The target is the archaeal large ribosomal subunit protein eL31.

Target sequence: MEKTTAKKEKKETKVKYTIPLRAAFGAKRNKRANKAVNIVNEFLLRHTKATEIKLDASLNETLWKRGIQKPPRRVTVEVVRDGDKVTASLA

Starting minibinder sequence: QEYRNLSEEEYRKIVREVVEIIKREPEKYGKYYEDLKKAFENGEEDSEKFDQFEDEIVNLLYKYARKYGFKEVLIDVLLYDVIMELMRELFGQ

The two are predicted to dock like this:
């Protein structure tokens, strides 16, 4: 059997973004985490041109944990593309 | 109240206009350039002056938000691109 499926690591494009979350500071306390998630989603849609954005569980938990009380001023994410889909995780 | 998205053309226009305002007023914004250069060369650095600069840019962007009626989450998306474009034009390649 021919090895035409050579053991190439899948091409992984990793890009880091440091996304400001300043608009979430202005939101009411009970809405801050959702606003932060919306900012991250909108940022990634615009900057990656992907049609589907998935936030990794660790990133989601960080945004919700800190966003309920005091959102982080910025979040640095690592973005990996898989076709039309982008997955973002804490960098 | 319903707020809208921006077209690609509108988005790029706003970024360009804000960058030009900042560049044309060095007496007001020039005091931030050293911190901006440090952020460009060494990665993001948390500093009071850099935060103040971001606040100034956000104030300009809220004027655009009132004029264009775009959704508030775009403030931070635009802020990112204004800063990146400014860094590129002042210090970058």
């Amino acid at each position: 059997m021919e090895k035409t499926t050579a053991k190439k690591e899948k091409k992984e494009t990793k890009v880091k973004y440091t996304i400001p979350l300043r608009a979430a500071f202005g939101a009411k306390r009970n809405k801050r985490a959702n606003k932060a998630v919306n900012i991250v989603n909108e940022f990634l849609l615009r900057h990656t041109k992907a049609t589907e954005i998935k936030l990794d569980a660790s990133l989601n938990e960080t945004l919700w944990k800190r966003g309920i009380q005091k959102p982080p001023r910025r979040v640095t994410v690592e973005v990996v593309r898989d076709g039309d889909k982008v997955t973002a995780s804490l960098a | 109240q319903e707020y809208r998205n921006l077209s690609e053309e509108e988005y790029r226009k706003i970024v360009r206009e804000v960058v030009e305002i900042i560049k044309r007023e060095p007496e007001k914004y020039g005091k931030y350039y050293e911190d901006l250069k440090k952020a460009f060369e060494n990665g993001e650095e948390d500093s009071e002056k850099f935060d103040q600069f971001e606040d100034e840019i956000v104030n300009l962007l809220y004027k655009y938000a009132r004029k264009y009626g775009f959704k508030e989450v775009l403030i931070d998306v635009l802020l990112y691109d204004v800063i990146m474009e400014l860094m590129r034009e002042l210090f970058g390649q």

All structures and binding effects here are model predictions, and experiments might show something different.

## Mutant 1: position 74

Changing L to N at position 74 of the binder sharply decreases predicted affinity. In the starting design, this helix 4 leucine rests against the target's E42. The mutant cannot be placed reliably on the target, so its contacts are unknown, but a polar amide may be a poor substitute for leucine's nonpolar surface.

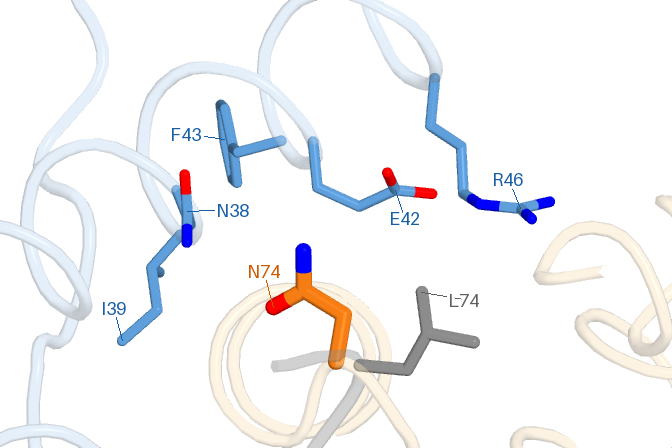
L to N at position 74, overlaid on the starting pose, with the old side chain gray, the new one orange and target residues, including E42, blue. Each close-up shows one of several predicted models, with close polar atoms joined by dashes; a bond that most other predictions lack is treated as absent in the text.

## Mutant 2: position 80

With Y to F at position 80, predicted affinity decreases. The helix 4 tyrosine lies against target residues T18, P20, F43 and H47. Phenylalanine keeps all but T18, while the binder's V58 gains contact with the target's R22. The hydroxyl seems to add something that the ring alone cannot supply.

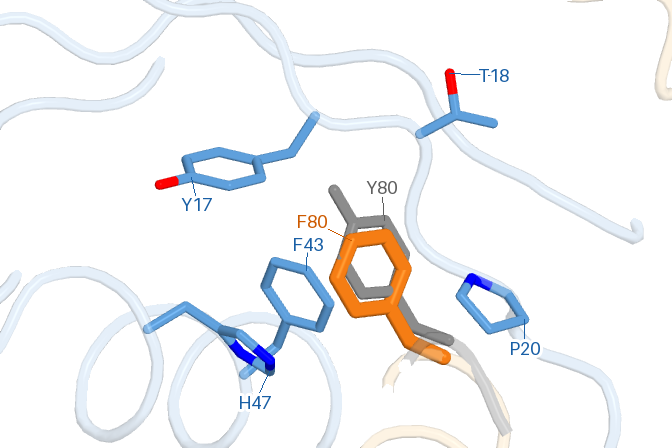
Y to F at position 80, beside target residues T18, P20, F43 and H47.

## Mutant 3: position 81

Predicted affinity decreases on changing D to E at position 81. This helix 4 aspartate touches the target's H47 and hydrogen-bonds to it. The longer glutamate still touches H47 and forms a salt bridge with the target's R46, but loses the hydrogen bond. A new charge pair is not necessarily a net gain.

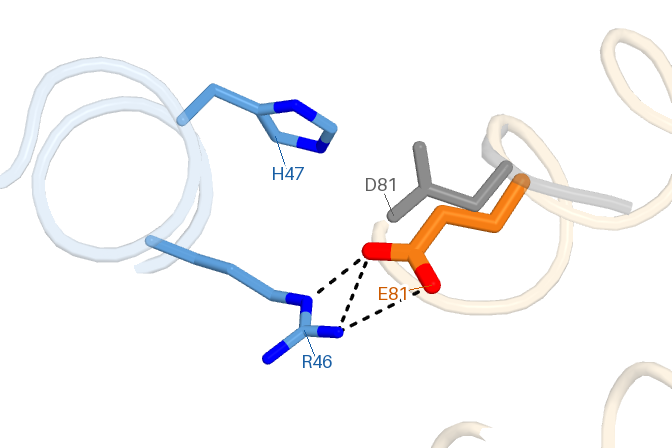
D to E at position 81, with target residues R46 and H47.

## Mutant 4: position 6

The mutation L to E at position 6 greatly decreases predicted affinity. This loop leucine makes a backbone hydrogen bond with the target's R46, and the mutant has no dependable binding geometry. Glutamate has the same backbone atoms, so the effect may be indirect, perhaps through a change in how the loop sits.

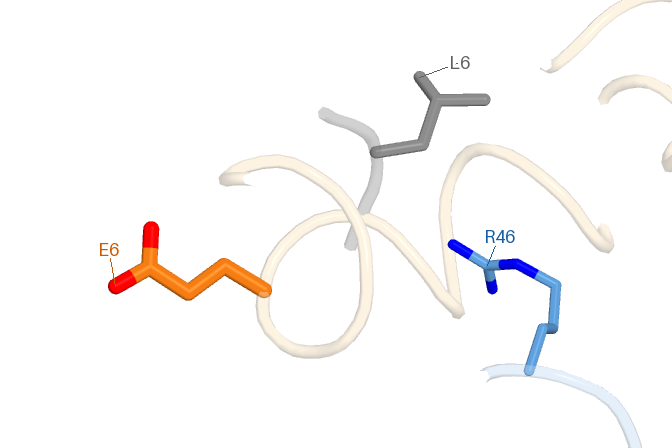
L to E at position 6, overlaid on the starting pose near the target's R46.

## Mutant 5: position 76

Changing D to E at position 76 brings a large decrease in predicted affinity. From helix 4, aspartate nestles among target residues P20, L21, R22, A23 and I39, hydrogen-bonding to the backbone of R22 and A23. The mutant's placement is uncertain. Since the charge is unchanged, the extra length probably suits this close fit poorly.

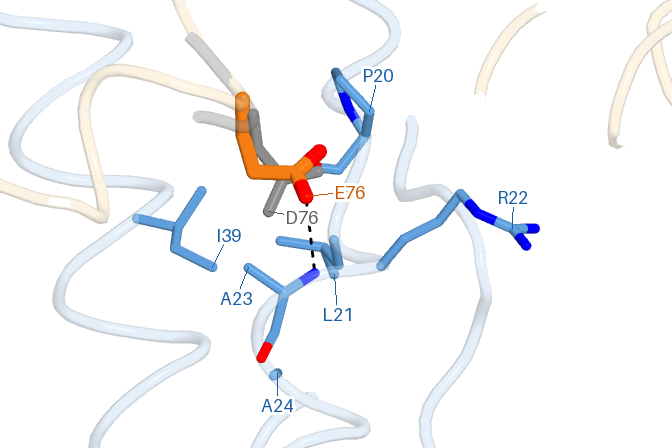
D to E at position 76, among target residues P20 to A24 and I39.

## Mutant 6: position 11

For Y to I at position 11, predicted affinity decreases steeply. The tyrosine, on helix 1, lies against the target's R46, whereas the mutant yields no trustworthy complex. A flat aromatic ring is a common partner for arginine, and branched isoleucine may be unable to offer a similar surface.

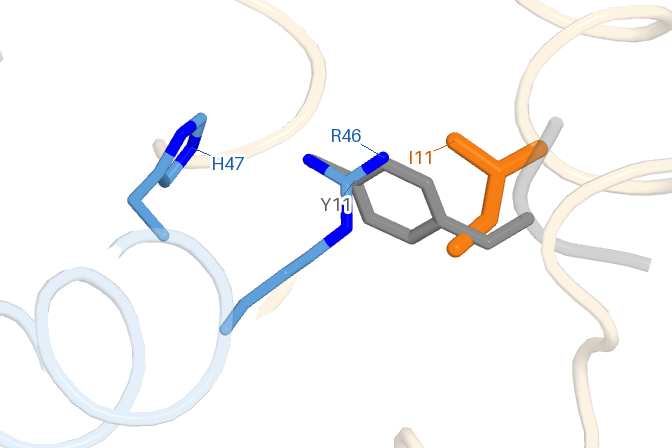
Y to I at position 11, near target residues R46 and H47.

## Mutant 7: position 79

Predicted affinity decreases sharply with L to M at position 79. This helix 4 leucine contacts the target's P20 and R22, while methionine's contacts cannot be assigned reliably. Both are hydrophobic, which suggests that leucine's branched, less flexible shape matters here.

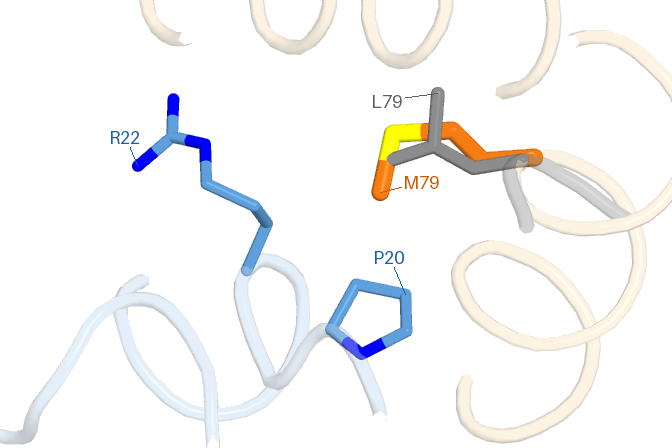
L to M at position 79, with target residues P20 and R22.

## Mutant 8: position 11

Changing Y to E at position 11 decreases predicted affinity. Glutamate keeps tyrosine's contact with the target's R46 and adds a salt bridge, and the binder's N5 gains a hydrogen bond to the same arginine. However, the binder's E8 loses its own bridge to R46, and binder residues V73 and D81 lose packing against the target's E42 and H47, respectively. The new charge pair appears to displace an existing one, at a cost nearby.

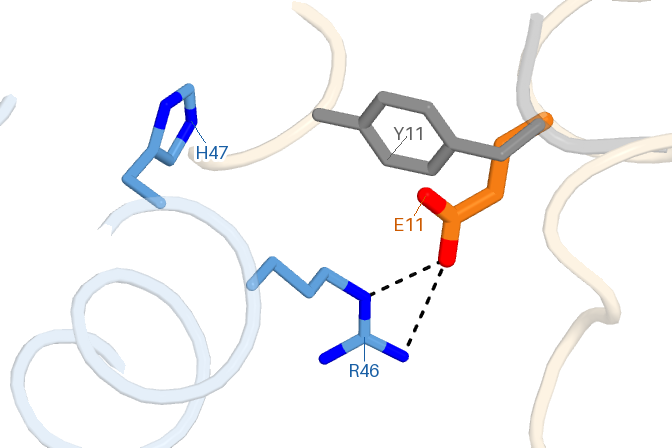
Y to E at position 11, near target residues R46 and H47.

## Mutant 9: position 55

With D to K at position 55, predicted affinity decreases. The helix 3 aspartate forms a salt bridge with the target's R22, which lysine only grazes. The binder's D51 now pairs with R22 and gives up the target's R74. A positive charge probably suits this arginine-rich patch poorly, and the starting design remains the current lead.

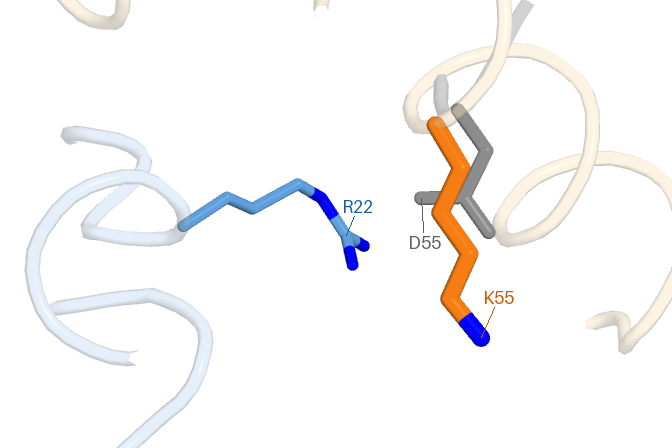
D to K at position 55, beside the target's R22.

## Mutant 10: position 76

Changing D to S at position 76 increases predicted affinity, and this mutant becomes the current lead. Serine makes less packing contact than aspartate, but still touches the target's I39, keeps the hydrogen bonds to the target backbone at R22 and A23, and adds one at P20. A small hydroxyl plausibly fits this stretch of backbone better than a carboxylate.

Shifts on helix 3 may also contribute. The target's R73 gains a backbone hydrogen bond with the binder's D51 and a salt bridge with the binder's E54. The target's R22 now packs against binder residue V58 instead of E54 and L79.

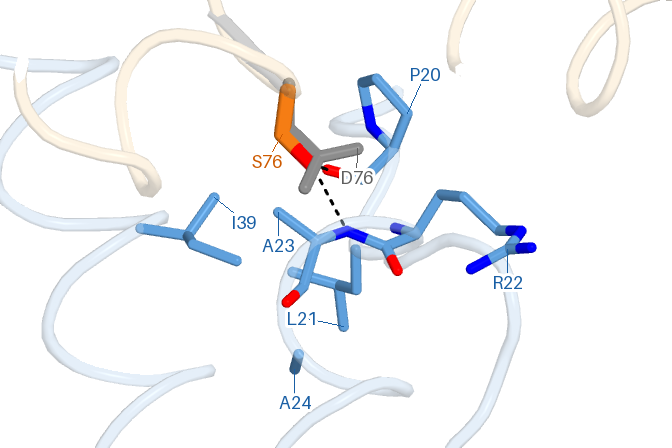
D to S at position 76, among target residues P20 to A24 and I39.

## Mutant 11: position 73

Predicted affinity increases with V to I at position 73, which joins S76 in the current lead. On helix 4, isoleucine meets the same target residues as valine: K35, N38, I39 and E42. Its extra carbon may fill the space against this target helix more snugly, although the binder's V77 loses contact with the target's R46.

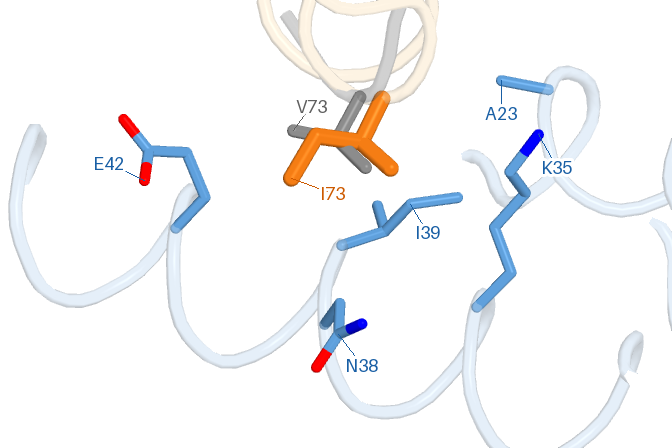
V to I at position 73, with target residues K35, N38, I39 and E42.

## Mutant 12: position 40

The mutation F to Y at position 40 decreases predicted affinity relative to the current lead. Neither side chain makes lasting contact with the target from this site on helix 2, so the interface contacts do not explain the result.

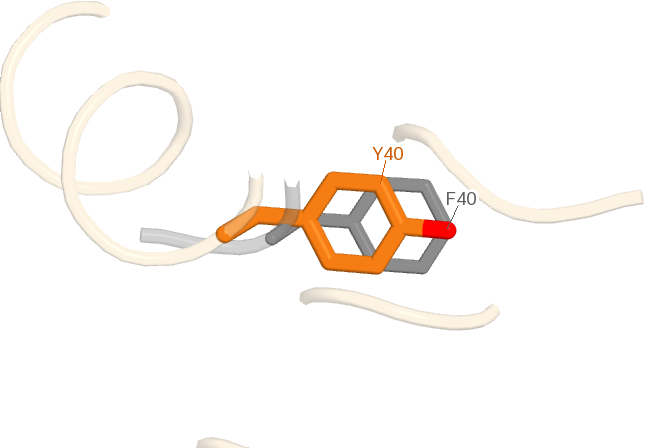
F to Y at position 40, with no target residue close enough to draw.

## Mutant 13: position 85

After changing E to I at position 85, predicted affinity is essentially unchanged. This helix 4 position has no persistent target contact with either residue, which may be why it tolerates such different chemistry. The mutation is not carried forward.

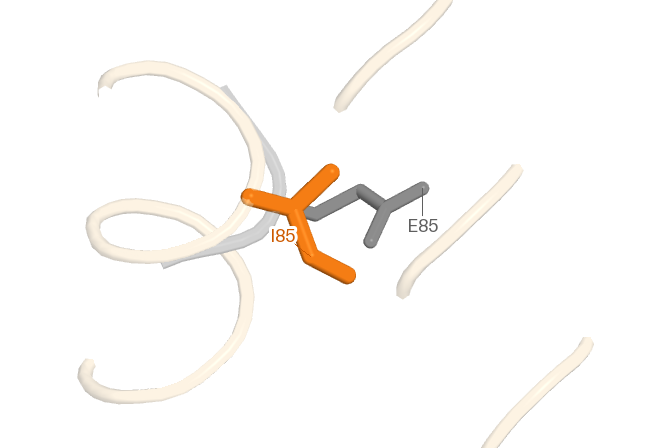
E to I at position 85, with no target residue close enough to draw.

## Mutant 14: position 58

With V to I at position 58, predicted affinity decreases greatly. The helix 3 valine touches the target's R22, and isoleucine reaches the neighbouring A23 too, while the binder's V77 regains the target's R46. However, the target's R73 loses its backbone hydrogen bond with binder residue D51 and its salt bridges with binder residues E54 and D55. The added bulk may nudge helix 3 out of position.

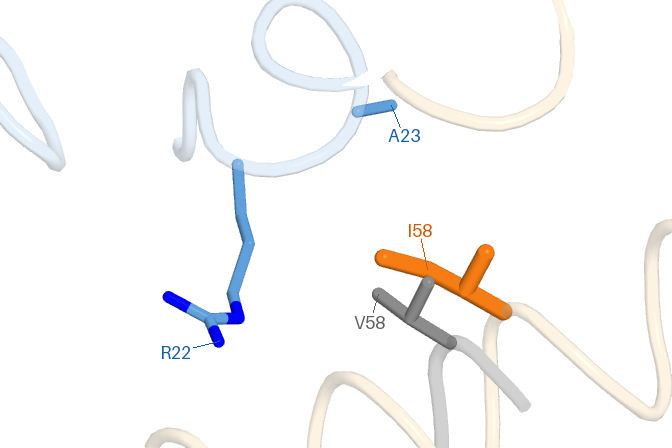
V to I at position 58, beside target residues R22 and A23.

## Mutant 15: position 81

Changing D to Y at position 81 strongly decreases predicted affinity. Aspartate hydrogen-bonds to the target's H47 in the current lead, and no reliable arrangement emerges for the mutant. A bulky, neutral ring probably cannot reproduce that short polar contact.

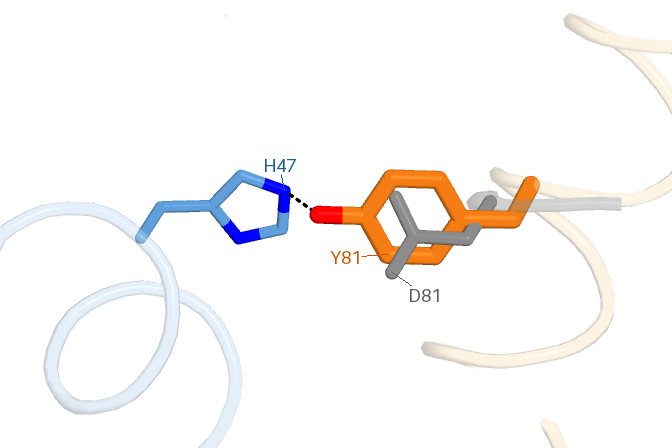
D to Y at position 81, with the target's H47.

## Mutant 16: position 76

For S to H at position 76, predicted affinity decreases. Histidine keeps contact with the target's I39 and reaches its A24, but loses serine's hydrogen bonds to the target backbone. The binder's D51 also lets go of the target's R73 and R74. New links from binder residues N5 and L6 to the target's R46, and from the binder's E45 to R74, apparently do not compensate. The ring seems too large to take over serine's role.

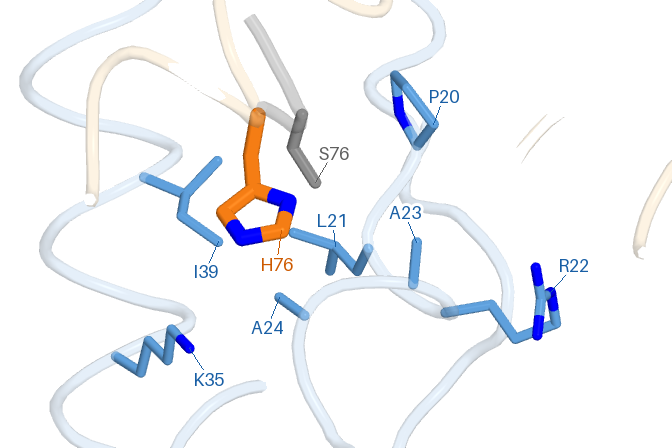
S to H at position 76, among target residues P20 to A24, K35 and I39.

## Mutant 17: position 81

Made in the current lead with I73 and S76, D to E at position 81 decreases predicted affinity. This time glutamate preserves the hydrogen bond to the target's H47, packs against it and the target's R46, and forms a salt bridge with R46. These contacts do not explain the decrease, and a lost hydrogen bond cannot account for both glutamate mutants. The longer side chain may cost more to hold in place.

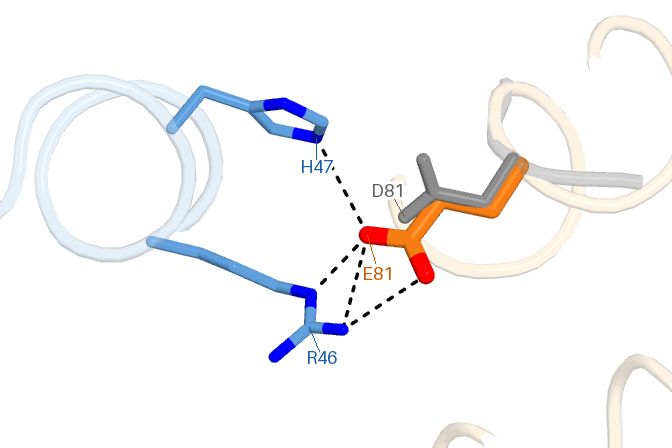
D to E at position 81, beside target residues R46 and H47.

## Mutant 18: position 11

Changing Y to H at position 11 produces a large decrease in predicted affinity. Histidine retains contact with the target's R46 and adds a hydrogen bond, while the binder's D81 gains a salt bridge to that arginine. The contacts leave the loss unexplained, though the replacements tried here together suggest that tyrosine's broad ring matters.

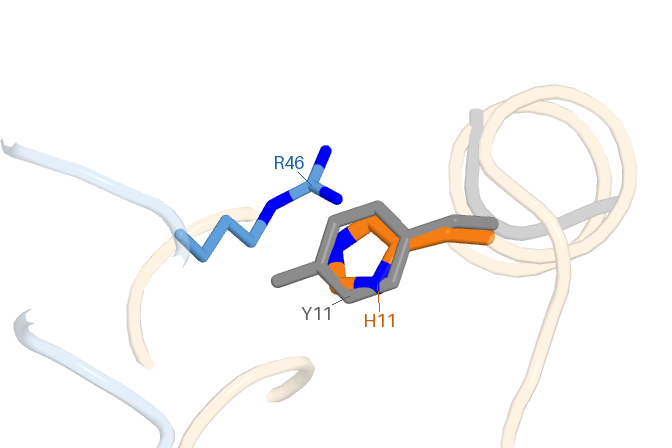
Y to H at position 11, with the target's R46.

## The final design and what the target wants

The best design overall is mutant 11, which carries D to S at position 76 and V to I at position 73. Its predicted affinity is far higher than that of the starting design, and its interface is modelled with confidence.

Final sequence: QEYRNLSEEEYRKIVREVVEIIKREPEKYGKYYEDLKKAFENGEEDSEKFDQFEDEIVNLLYKYARKYGFKEILISVLLYDVIMELMRELFGQ

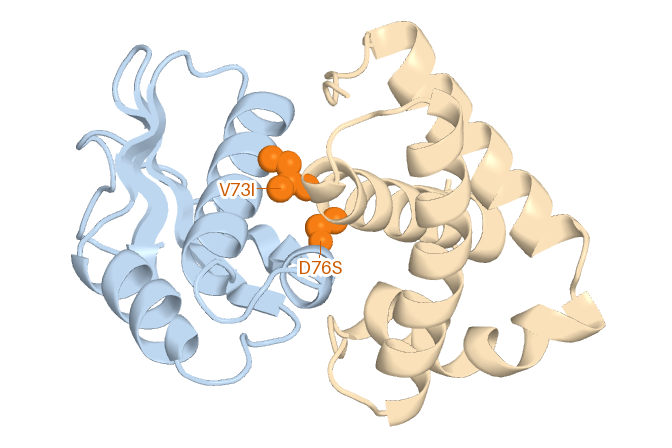
The final complex, with the target pale blue, the binder pale orange and the changed side chains, I73 and S76, as orange spheres.

The predictions favor an interface centred on the binder's helix 4. Position 76 does best with a small hydrogen-bonding serine against the target backbone at P20, R22 and A23, and position 73 with isoleucine against the target's K35, N38, I39 and E42. Around them, the preferred binder residues are leucines at 74 and 79, tyrosine at 80, and a short aspartate at 81 facing the target's H47.

On helix 3, the favored design presents acidic D51, E54 and D55 to the target's R22, R73 and R74, with a compact valine at 58. The binder's Y11 and E8 engage the target's R46, and binder residues L6 and F40 are worth keeping even without steady contacts in the final complex.

The predictions argue against long or bulky side chains at 76 and 81, extra bulk at 58, a positive charge at 55, and giving up Y11 for additional polar contacts. Exact fit seems to count for more than added contacts: the same change from valine to isoleucine increases predicted affinity at position 73 and greatly decreases it at position 58.